# Mutating a minibinder against an Alcanivoracaceae effector binding protein

The binder covers a largely helical surface on its target, a transcription activator effector binding protein from Alcanivoracaceae. Strands and loops complete the site, which mixes aromatic, aliphatic and charged side chains.

Target sequence: MTEPRVVKQPGRIIAGIQIRTSNELEMRPDDARIPRLWQSFESEKLNEVIPDKAAGSPVYGVYTEYSNGVDGEYSVLAGVEVTDEAKVPEDYVTAVLNAGDYLVFEGQGQLDKIVPETWARVWAYFESADAPERTFETDYEIYESTDKVTLYVGIR

The 63-residue, two-helix minibinder starts as: NDDDEDEILIAIILAASLPIIMYFAYKRYKKGKGKEAEEEMEEILEEYEEKLEELVEEVLEKK

Folding the sequences together gives this model.
Amino acid sequence: MTEPRVVKQPGRIIAGIQIRTSNELEMRPDDARIPRLWQSFESEKLNEVIPDKAAGSPVYGVYTEYSNGVDGEYSVLAGVEVTDEAKVPEDYVTAVLNAGDYLVFEGQGQLDKIVPETWARVWAYFESADAPERTFETDYEIYESTDKVTLYVGIR
Amino acid sequence: NDDDEDEILIAIILAASLPIIMYFAYKRYKKGKGKEAEEEMEEILEEYEEKLEELVEEVLEKK
Repeated sequence: MTEPRVVKQPGRIIAGIQIRTSNELEMRPDDARIPRLWQSFESEKLNEVIPDKAAGSPVYGVYTEYSNGVDGEYSVLAGVEVTDEAKVPEDYVTAVLNAGDYLVFEGQGQLDKIVPETWARVWAYFESADAPERTFETDYEIYESTDKVTLYVGIR
Repeated sequence: NDDDEDEILIAIILAASLPIIMYFAYKRYKKGKGKEAEEEMEEILEEYEEKLEELVEEVLEKK
């Protein structure tokens, strides 16, 4: 399989709607919060209506505020990049993607298959003794088209 | 334009929780709860697929 590459990323401001959840909640369909987050993002047309959207911004899924790595609570923000946080109405939540080093994992194919497969590559990679340490500060996924996802995983 | 953006977002709705389910199944499988974990996972995935389809239908009805 393709080795993930390390890239240095700038800080970015992402604006959108956010939920707080955990893997325990997400495992139960009636308690899961992520699917409805994205349903709301689509039904409210947030990709189109968020003010100050940076030109050419893809759709972002941002994972932040980890309380205990993969085992704890975390926040998920569905949003787009904006250029000036002060221009974003208070109804939206903003998150800052930390500037720093990220491992990049790219998936190509039908999204409902390639998104879980690409995340599975992340989990398998970080079980390796050679893997760098994850920061658990900001991780994000980018959706640019109907057939591609790119994951950015923060590393030390 | 609108159709392409809707298609991307519908696909995201369908895909968004699957990584978490797969991660939990993977952890249980590695802890040696094999066959029971597989049966539990299949049940969860079926319920999830029904839920995700319901959410997509709600989006399509608003169009």

All structures and binding outcomes here are computed, not measured. Each design mutates the parent sequence, meaning the best binder so far. Because mutations come in groups, explanations for individual ones are inferences.

## Ile12→Asp and Lys62→Asn

The Ile12→Asp, Lys62→Asn variant's predicted grip on the target is looser than before. Binder Ile12 rests against target Trp38 and Tyr143, while binder Lys62 only grazes target Ser43. The variant cannot be placed reliably, but burying a charge among aromatic rings is a likely cost.

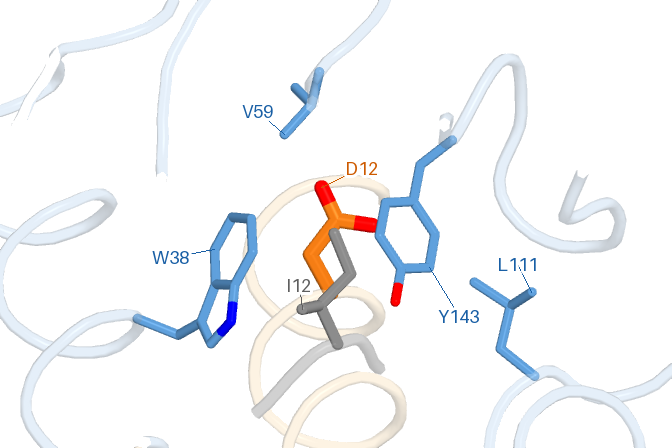
Ile12→Asp, with the old side chain gray, the new one orange, and target residues including Trp38 and Tyr143 blue. The close-ups each come from a single predicted structure, whose polar contacts are dashed; the text follows the consensus of the predictions, so the two can differ.

## Ile13→Tyr, Pro19→Ile, Ile20→Gln and Leu55→Asn

With Ile13→Tyr, Pro19→Ile, Ile20→Gln and Leu55→Asn, the binder is predicted to bind less tightly. The original side chains cover a broad area, including target Asn23, Pro35, Trp38 and Trp119. Changing their shape and polarity together may spoil the fit, though the new arrangement is too uncertain to interpret.

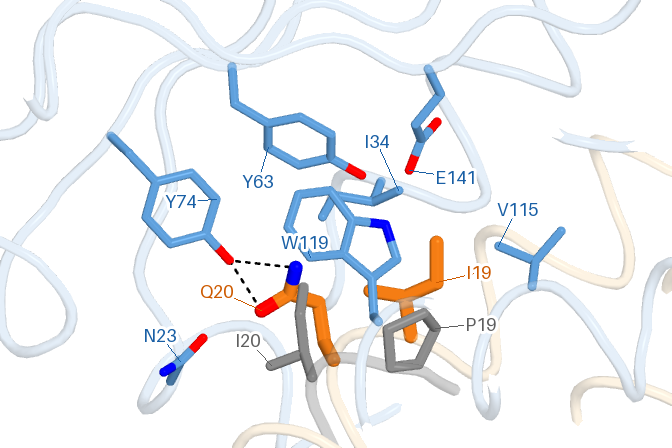
Pro19→Ile and Ile20→Gln beside target Asn23, Val115 and Trp119.

## Leu18→Tyr and Tyr26→Trp

Leu18→Tyr and Tyr26→Trp give a binder computed to bind about as strongly as the parent sequence, which stays. The new rings still meet target Pro116 and Glu127, respectively. The hydrogen bond from binder Tyr26 to that glutamate disappears, suggesting it is dispensable.

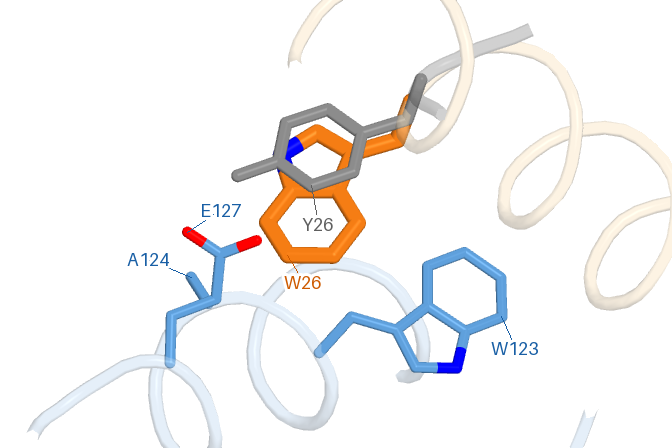
Tyr26→Trp beside target Trp123, Ala124 and Glu127.

## Asp6→Thr, Ile8→Leu and Ile20→Ala

The modelled grip of the Asp6→Thr, Ile8→Leu, Ile20→Ala variant is tighter than before. Binder Asp6 forms a salt bridge with target Lys45 but sits near the negative target Glu42. Neutral threonine gives up the bridge and hydrogen bonds to that glutamate, plausibly relieving repulsion. Binder Leu8 retains contact with target Ser145 and Thr146, as does binder Ala20 with target Asn23 and Glu26. All three mutations enter the parent sequence.

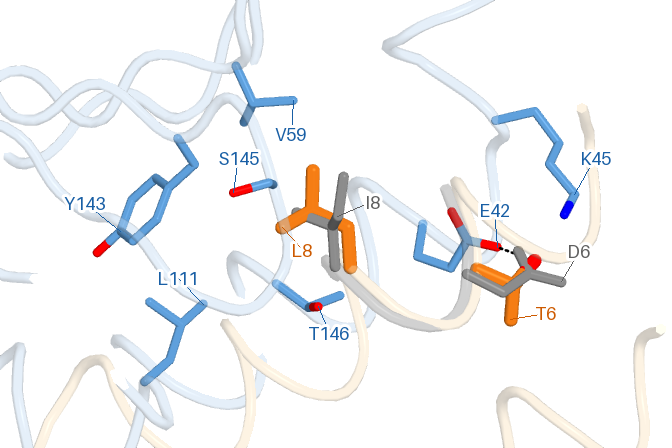
Ile8→Leu and Asp6→Thr with target Glu42, Lys45, Ser145 and Thr146.

## Glu7→Asn, Tyr23→Gln, Leu52→Asp and Leu55→Arg

With Glu7→Asn, Tyr23→Gln, Leu52→Asp and Leu55→Arg, the binder is expected to hold less tightly. Both leucines, on the binder's second helix, lie against target Pro35. Binder Asp52 loses that contact, and binder Asn7 hardly reaches target Thr146. New hydrogen bonds, from binder Gln23 to target Asn23 and binder Arg55 to the target Pro29 backbone, apparently cannot repay the lost packing.

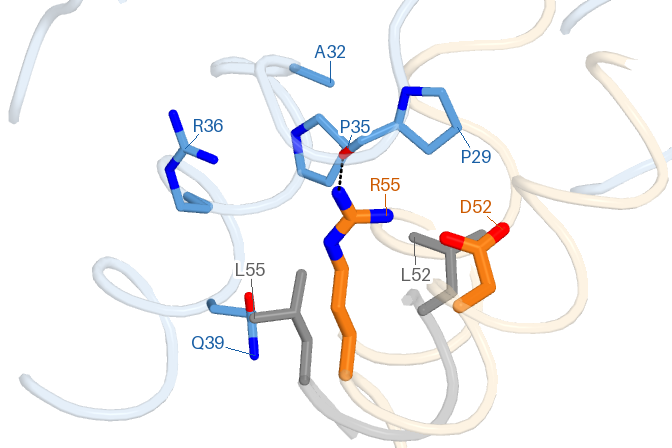
Leu55→Arg and Leu52→Asp near target Pro29, Pro35 and Gln39.

## Leu8→Gln and Glu47→Ala

Leu8→Gln and Glu47→Ala yield a binder predicted to bind far more weakly than the parent sequence. Binder Gln8 hydrogen bonds to the backbone of target Tyr143 and Ser145 but loses leucine's packing against the serine. Binder position 47 touches target Pro29 either way. A polar group must shed water to bond at an interface, which may make glutamine a poor trade here.

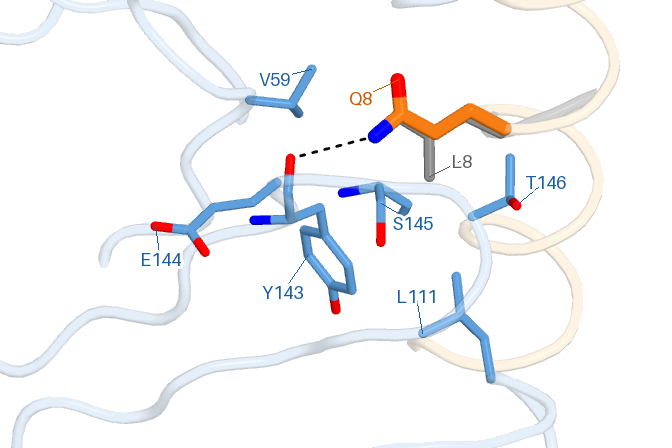
Leu8→Gln beside target Tyr143, Ser145 and Thr146.

## Ile13→Leu and Ala15→Gly

The Ile13→Leu, Ala15→Gly variant's computed grip is tighter than before. Binder Leu13 keeps isoleucine's partners, target Trp38 and Gln39, while binder Gly15 only brushes target Leu111, Asp112 and Val115, where alanine sits snugly. Binder Ile12 also gains contact with target Val59. Leucine's different branching or the missing methyl group may let the helix settle better. Both mutations are carried forward.

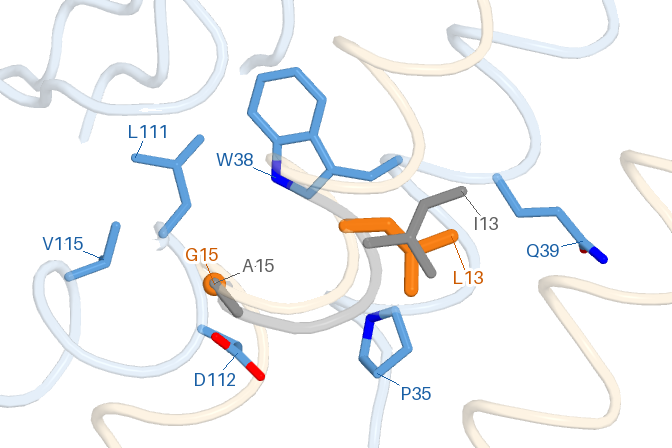
Ile13→Leu and Ala15→Gly with target Trp38, Gln39, Leu111 and Val115.

## Glu5→Thr, Ala16→Val, Leu18→Tyr and Tyr23→Leu

With Glu5→Thr, Ala16→Val, Leu18→Tyr and Tyr23→Leu, the binder is modelled as binding less tightly. Binder Leu23 lacks tyrosine's contact with target Val70 and its hydrogen bond to target Asp71, and binder Tyr18 loses target Asp112. The hydrogen bond from binder position 5 shifts from target Asn47 to Glu48. Binder Val16 adds contact with target Ile34, but the losses may outweigh it.

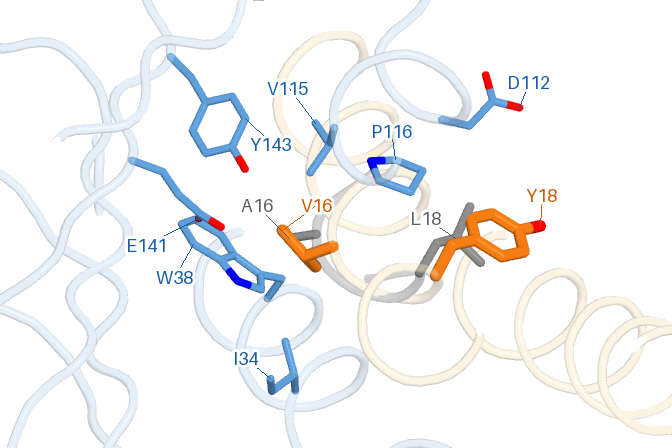
Ala16→Val and Leu18→Tyr near target Ile34, Trp38, Asp112 and Pro116.

## Leu13→Val and Tyr26→Arg

Leu13→Val and Tyr26→Arg make predicted binding far weaker than that of the parent sequence. The shorter binder Val13 touches target Trp38 but no longer target Gln39. Binder Arg26 stays against target Trp123 and forms a salt bridge with target Glu127. That charge pair seems insufficient to offset the shorter reach, the missing aromatic ring, or both.

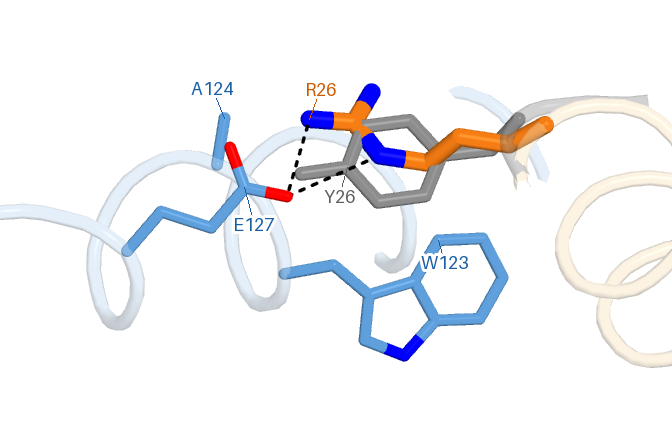
Tyr26→Arg beside target Trp123, Ala124 and Glu127.

## Glu7→Gly, Leu9→Val and Leu18→Phe

The expected grip of the Glu7→Gly, Leu9→Val, Leu18→Phe variant is looser than before. Each position gives something up: binder Gly7 scarcely meets target Thr146, binder Val9 loses target Trp38, and binder Phe18 loses target Asp112. Glycine and valine also favor helices less than the residues they replace, which could add to the cost.

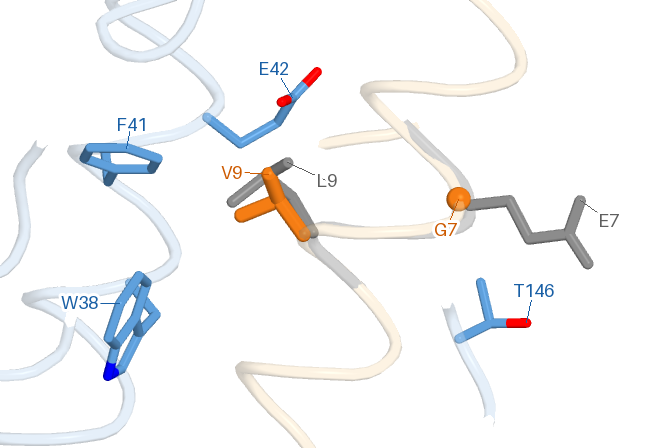
Leu9→Val and Glu7→Gly with target Trp38, Phe41, Glu42 and Thr146.

## Leu9→Ile and Tyr26→Trp

With Leu9→Ile and Tyr26→Trp, the binder is predicted to bind about as tightly, and the parent sequence stays. Binder Ile9 keeps target Phe41 and Glu42 but, like valine, loses target Trp38, so that loss alone probably does not explain the previous design. Binder Trp26 lies against target Trp123 and Glu127, again giving up tyrosine's hydrogen bond without evident penalty.

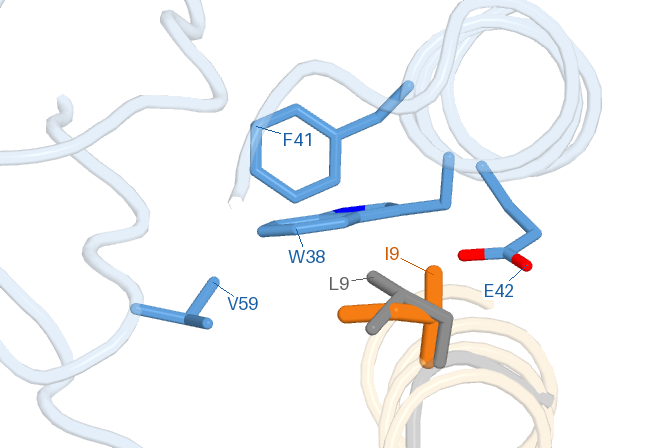
Leu9→Ile among target Trp38, Phe41, Glu42 and Val59.

## Asp2→Asn, Tyr26→Phe, Tyr48→Leu and Val59→Ile

Asp2→Asn, Tyr26→Phe, Tyr48→Leu and Val59→Ile produce a binder computed to bind more strongly than the parent sequence. Binder Asn2 removes a negative charge near target Glu48. Binder Phe26 sheds its hydrogen bond but touches target Ala124 alongside Trp123 and Glu127, and binder Ile59 extends to target Gln39. Binder Leu48 keeps target Pro29 while releasing target Glu26 and Met27. Less repulsion and better nonpolar fit may both contribute. All four mutations are kept.

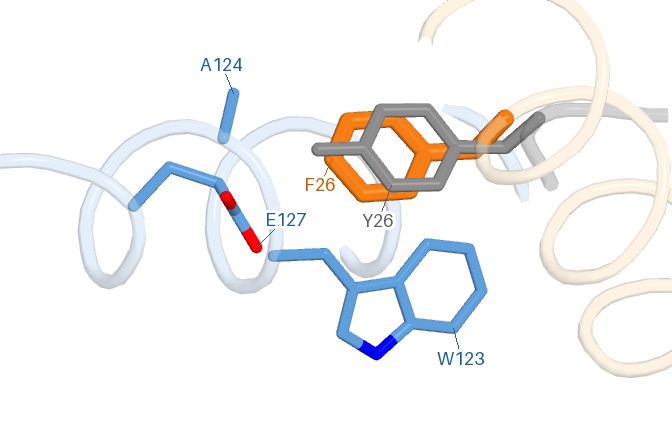
Tyr26→Phe beside target Trp123, Ala124 and Glu127.

## Thr6→Val and Met22→Asp

The Thr6→Val, Met22→Asp variant's predicted grip is looser than before. Valine resembles threonine in shape but has no hydroxyl to bond with target Glu42. Binder Met22 spans target Pro116 and Trp123, whereas aspartate reaches only the tryptophan and sets a charge against its ring. Either change could be responsible.

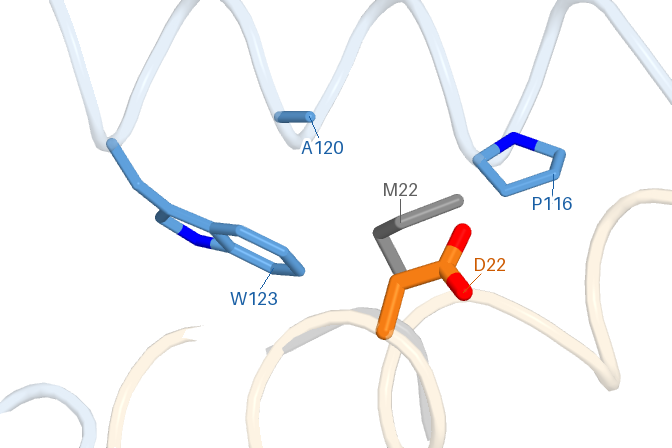
Met22→Asp near target Pro116, Ala120 and Trp123.

## Leu8→Ser, Leu9→His, Ile12→Leu and Lys27→Met

With Leu8→Ser, Leu9→His, Ile12→Leu and Lys27→Met, the binder is expected to bind far less tightly. The first three replace nonpolar side chains that cover target Trp38, Phe41, Tyr143 and Thr146, and the last removes a salt bridge to target Asp71. No dependable model of the complex emerges, so disrupted packing is only a plausible explanation.

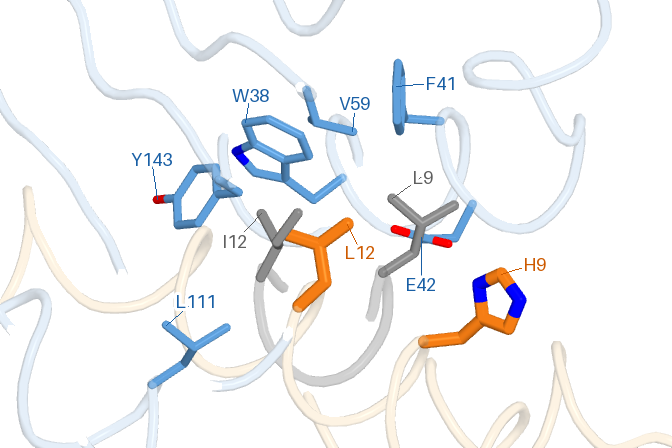
Ile12→Leu and Leu9→His among target Trp38, Phe41, Val59 and Tyr143.

## Ala11→Gly and Phe24→Tyr

Ala11→Gly and Phe24→Tyr leave modelled binding weaker than that of the parent sequence. Binder Gly11 lacks the methyl group that rests on target Leu111. Binder Tyr24 retains target Met27 but loses target Asn23 and Glu24. Glycine's place in an improved design at binder position 15 therefore offers no general rule for this helix.

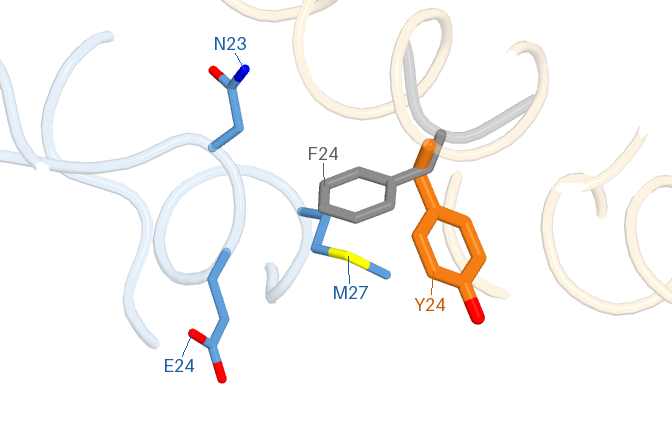
Phe24→Tyr beside target Asn23, Glu24 and Met27.

## Glu5→Asp, Ala20→Pro and Val56→Ile

The computed grip of the Glu5→Asp, Ala20→Pro, Val56→Ile variant is essentially no tighter or looser than before, so the parent sequence stays. Binder Asp5 keeps the hydrogen bond to target Asn47 and the like charge near target Glu48. Binder Pro20 meets target Asn23 and Glu26 as alanine does, and binder position 56 makes no lasting target contact either way. Proline often disturbs helices, and the contacts do not reveal why it seems tolerated here.

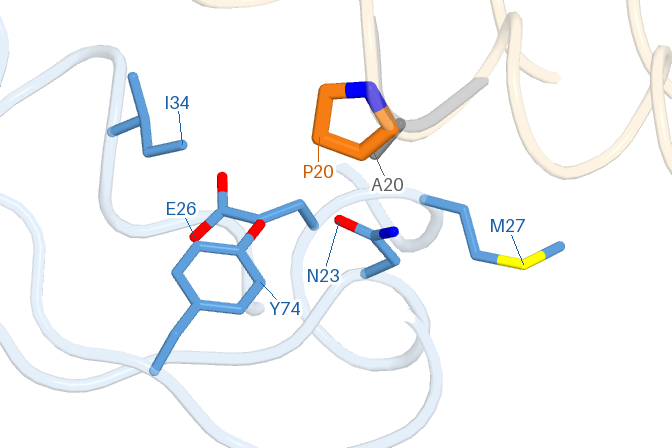
Ala20→Pro near target Asn23, Glu26 and Met27.

## The best design and what the target favors

The best design combines Asp2→Asn, Asp6→Thr, Ile8→Leu, Ile13→Leu, Ala15→Gly, Ile20→Ala, Tyr26→Phe, Tyr48→Leu and Val59→Ile. It is predicted to bind far more strongly than the starting binder, and its interface is modelled with confidence.

Final sequence: NNDDETELLIAILLGASLPAIMYFAFKRYKKGKGKEAEEEMEEILEELEEKLEELVEEILEKK

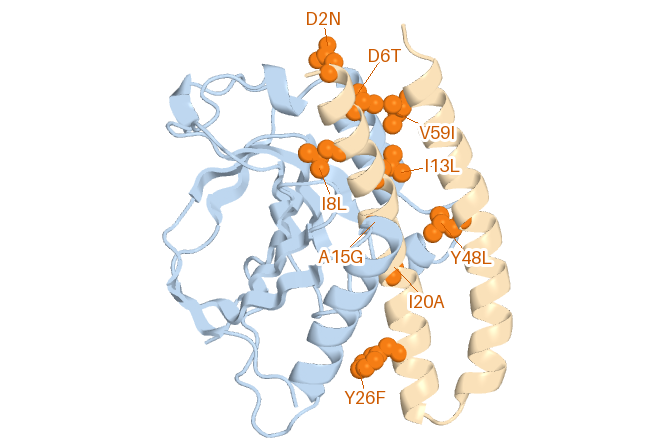
The final complex, with the target pale blue, the binder pale orange and side chains that differ from the start as orange spheres.

The predictions favor a largely nonpolar face along the binder's first helix. Aliphatic side chains at binder positions 8, 9, 12 and 13 cover target Trp38, Phe41, Tyr143 and their neighbors. Binder Leu18, Pro19 and Met22 meet the region of target Pro116, Trp119 and Trp123. Aromatic rings suit binder positions 23, 24 and 26, while compact residues suit 11, 15, 16 and 20. On the second helix, binder Leu48, Leu52 and Leu55 cover target Pro29 and Pro35.

Around this core, the predictions favor neutral residues at binder positions 2 and 6, near target Glu48 and Glu42. The best design also retains salt bridges from binder Lys27 to target Asp71 and binder Glu58 to target Arg36. Designs with polar or charged replacements at binder positions 8, 12, 22 or 52 fare worse, so avoid trading nonpolar packing for such groups, even where a new hydrogen bond can form.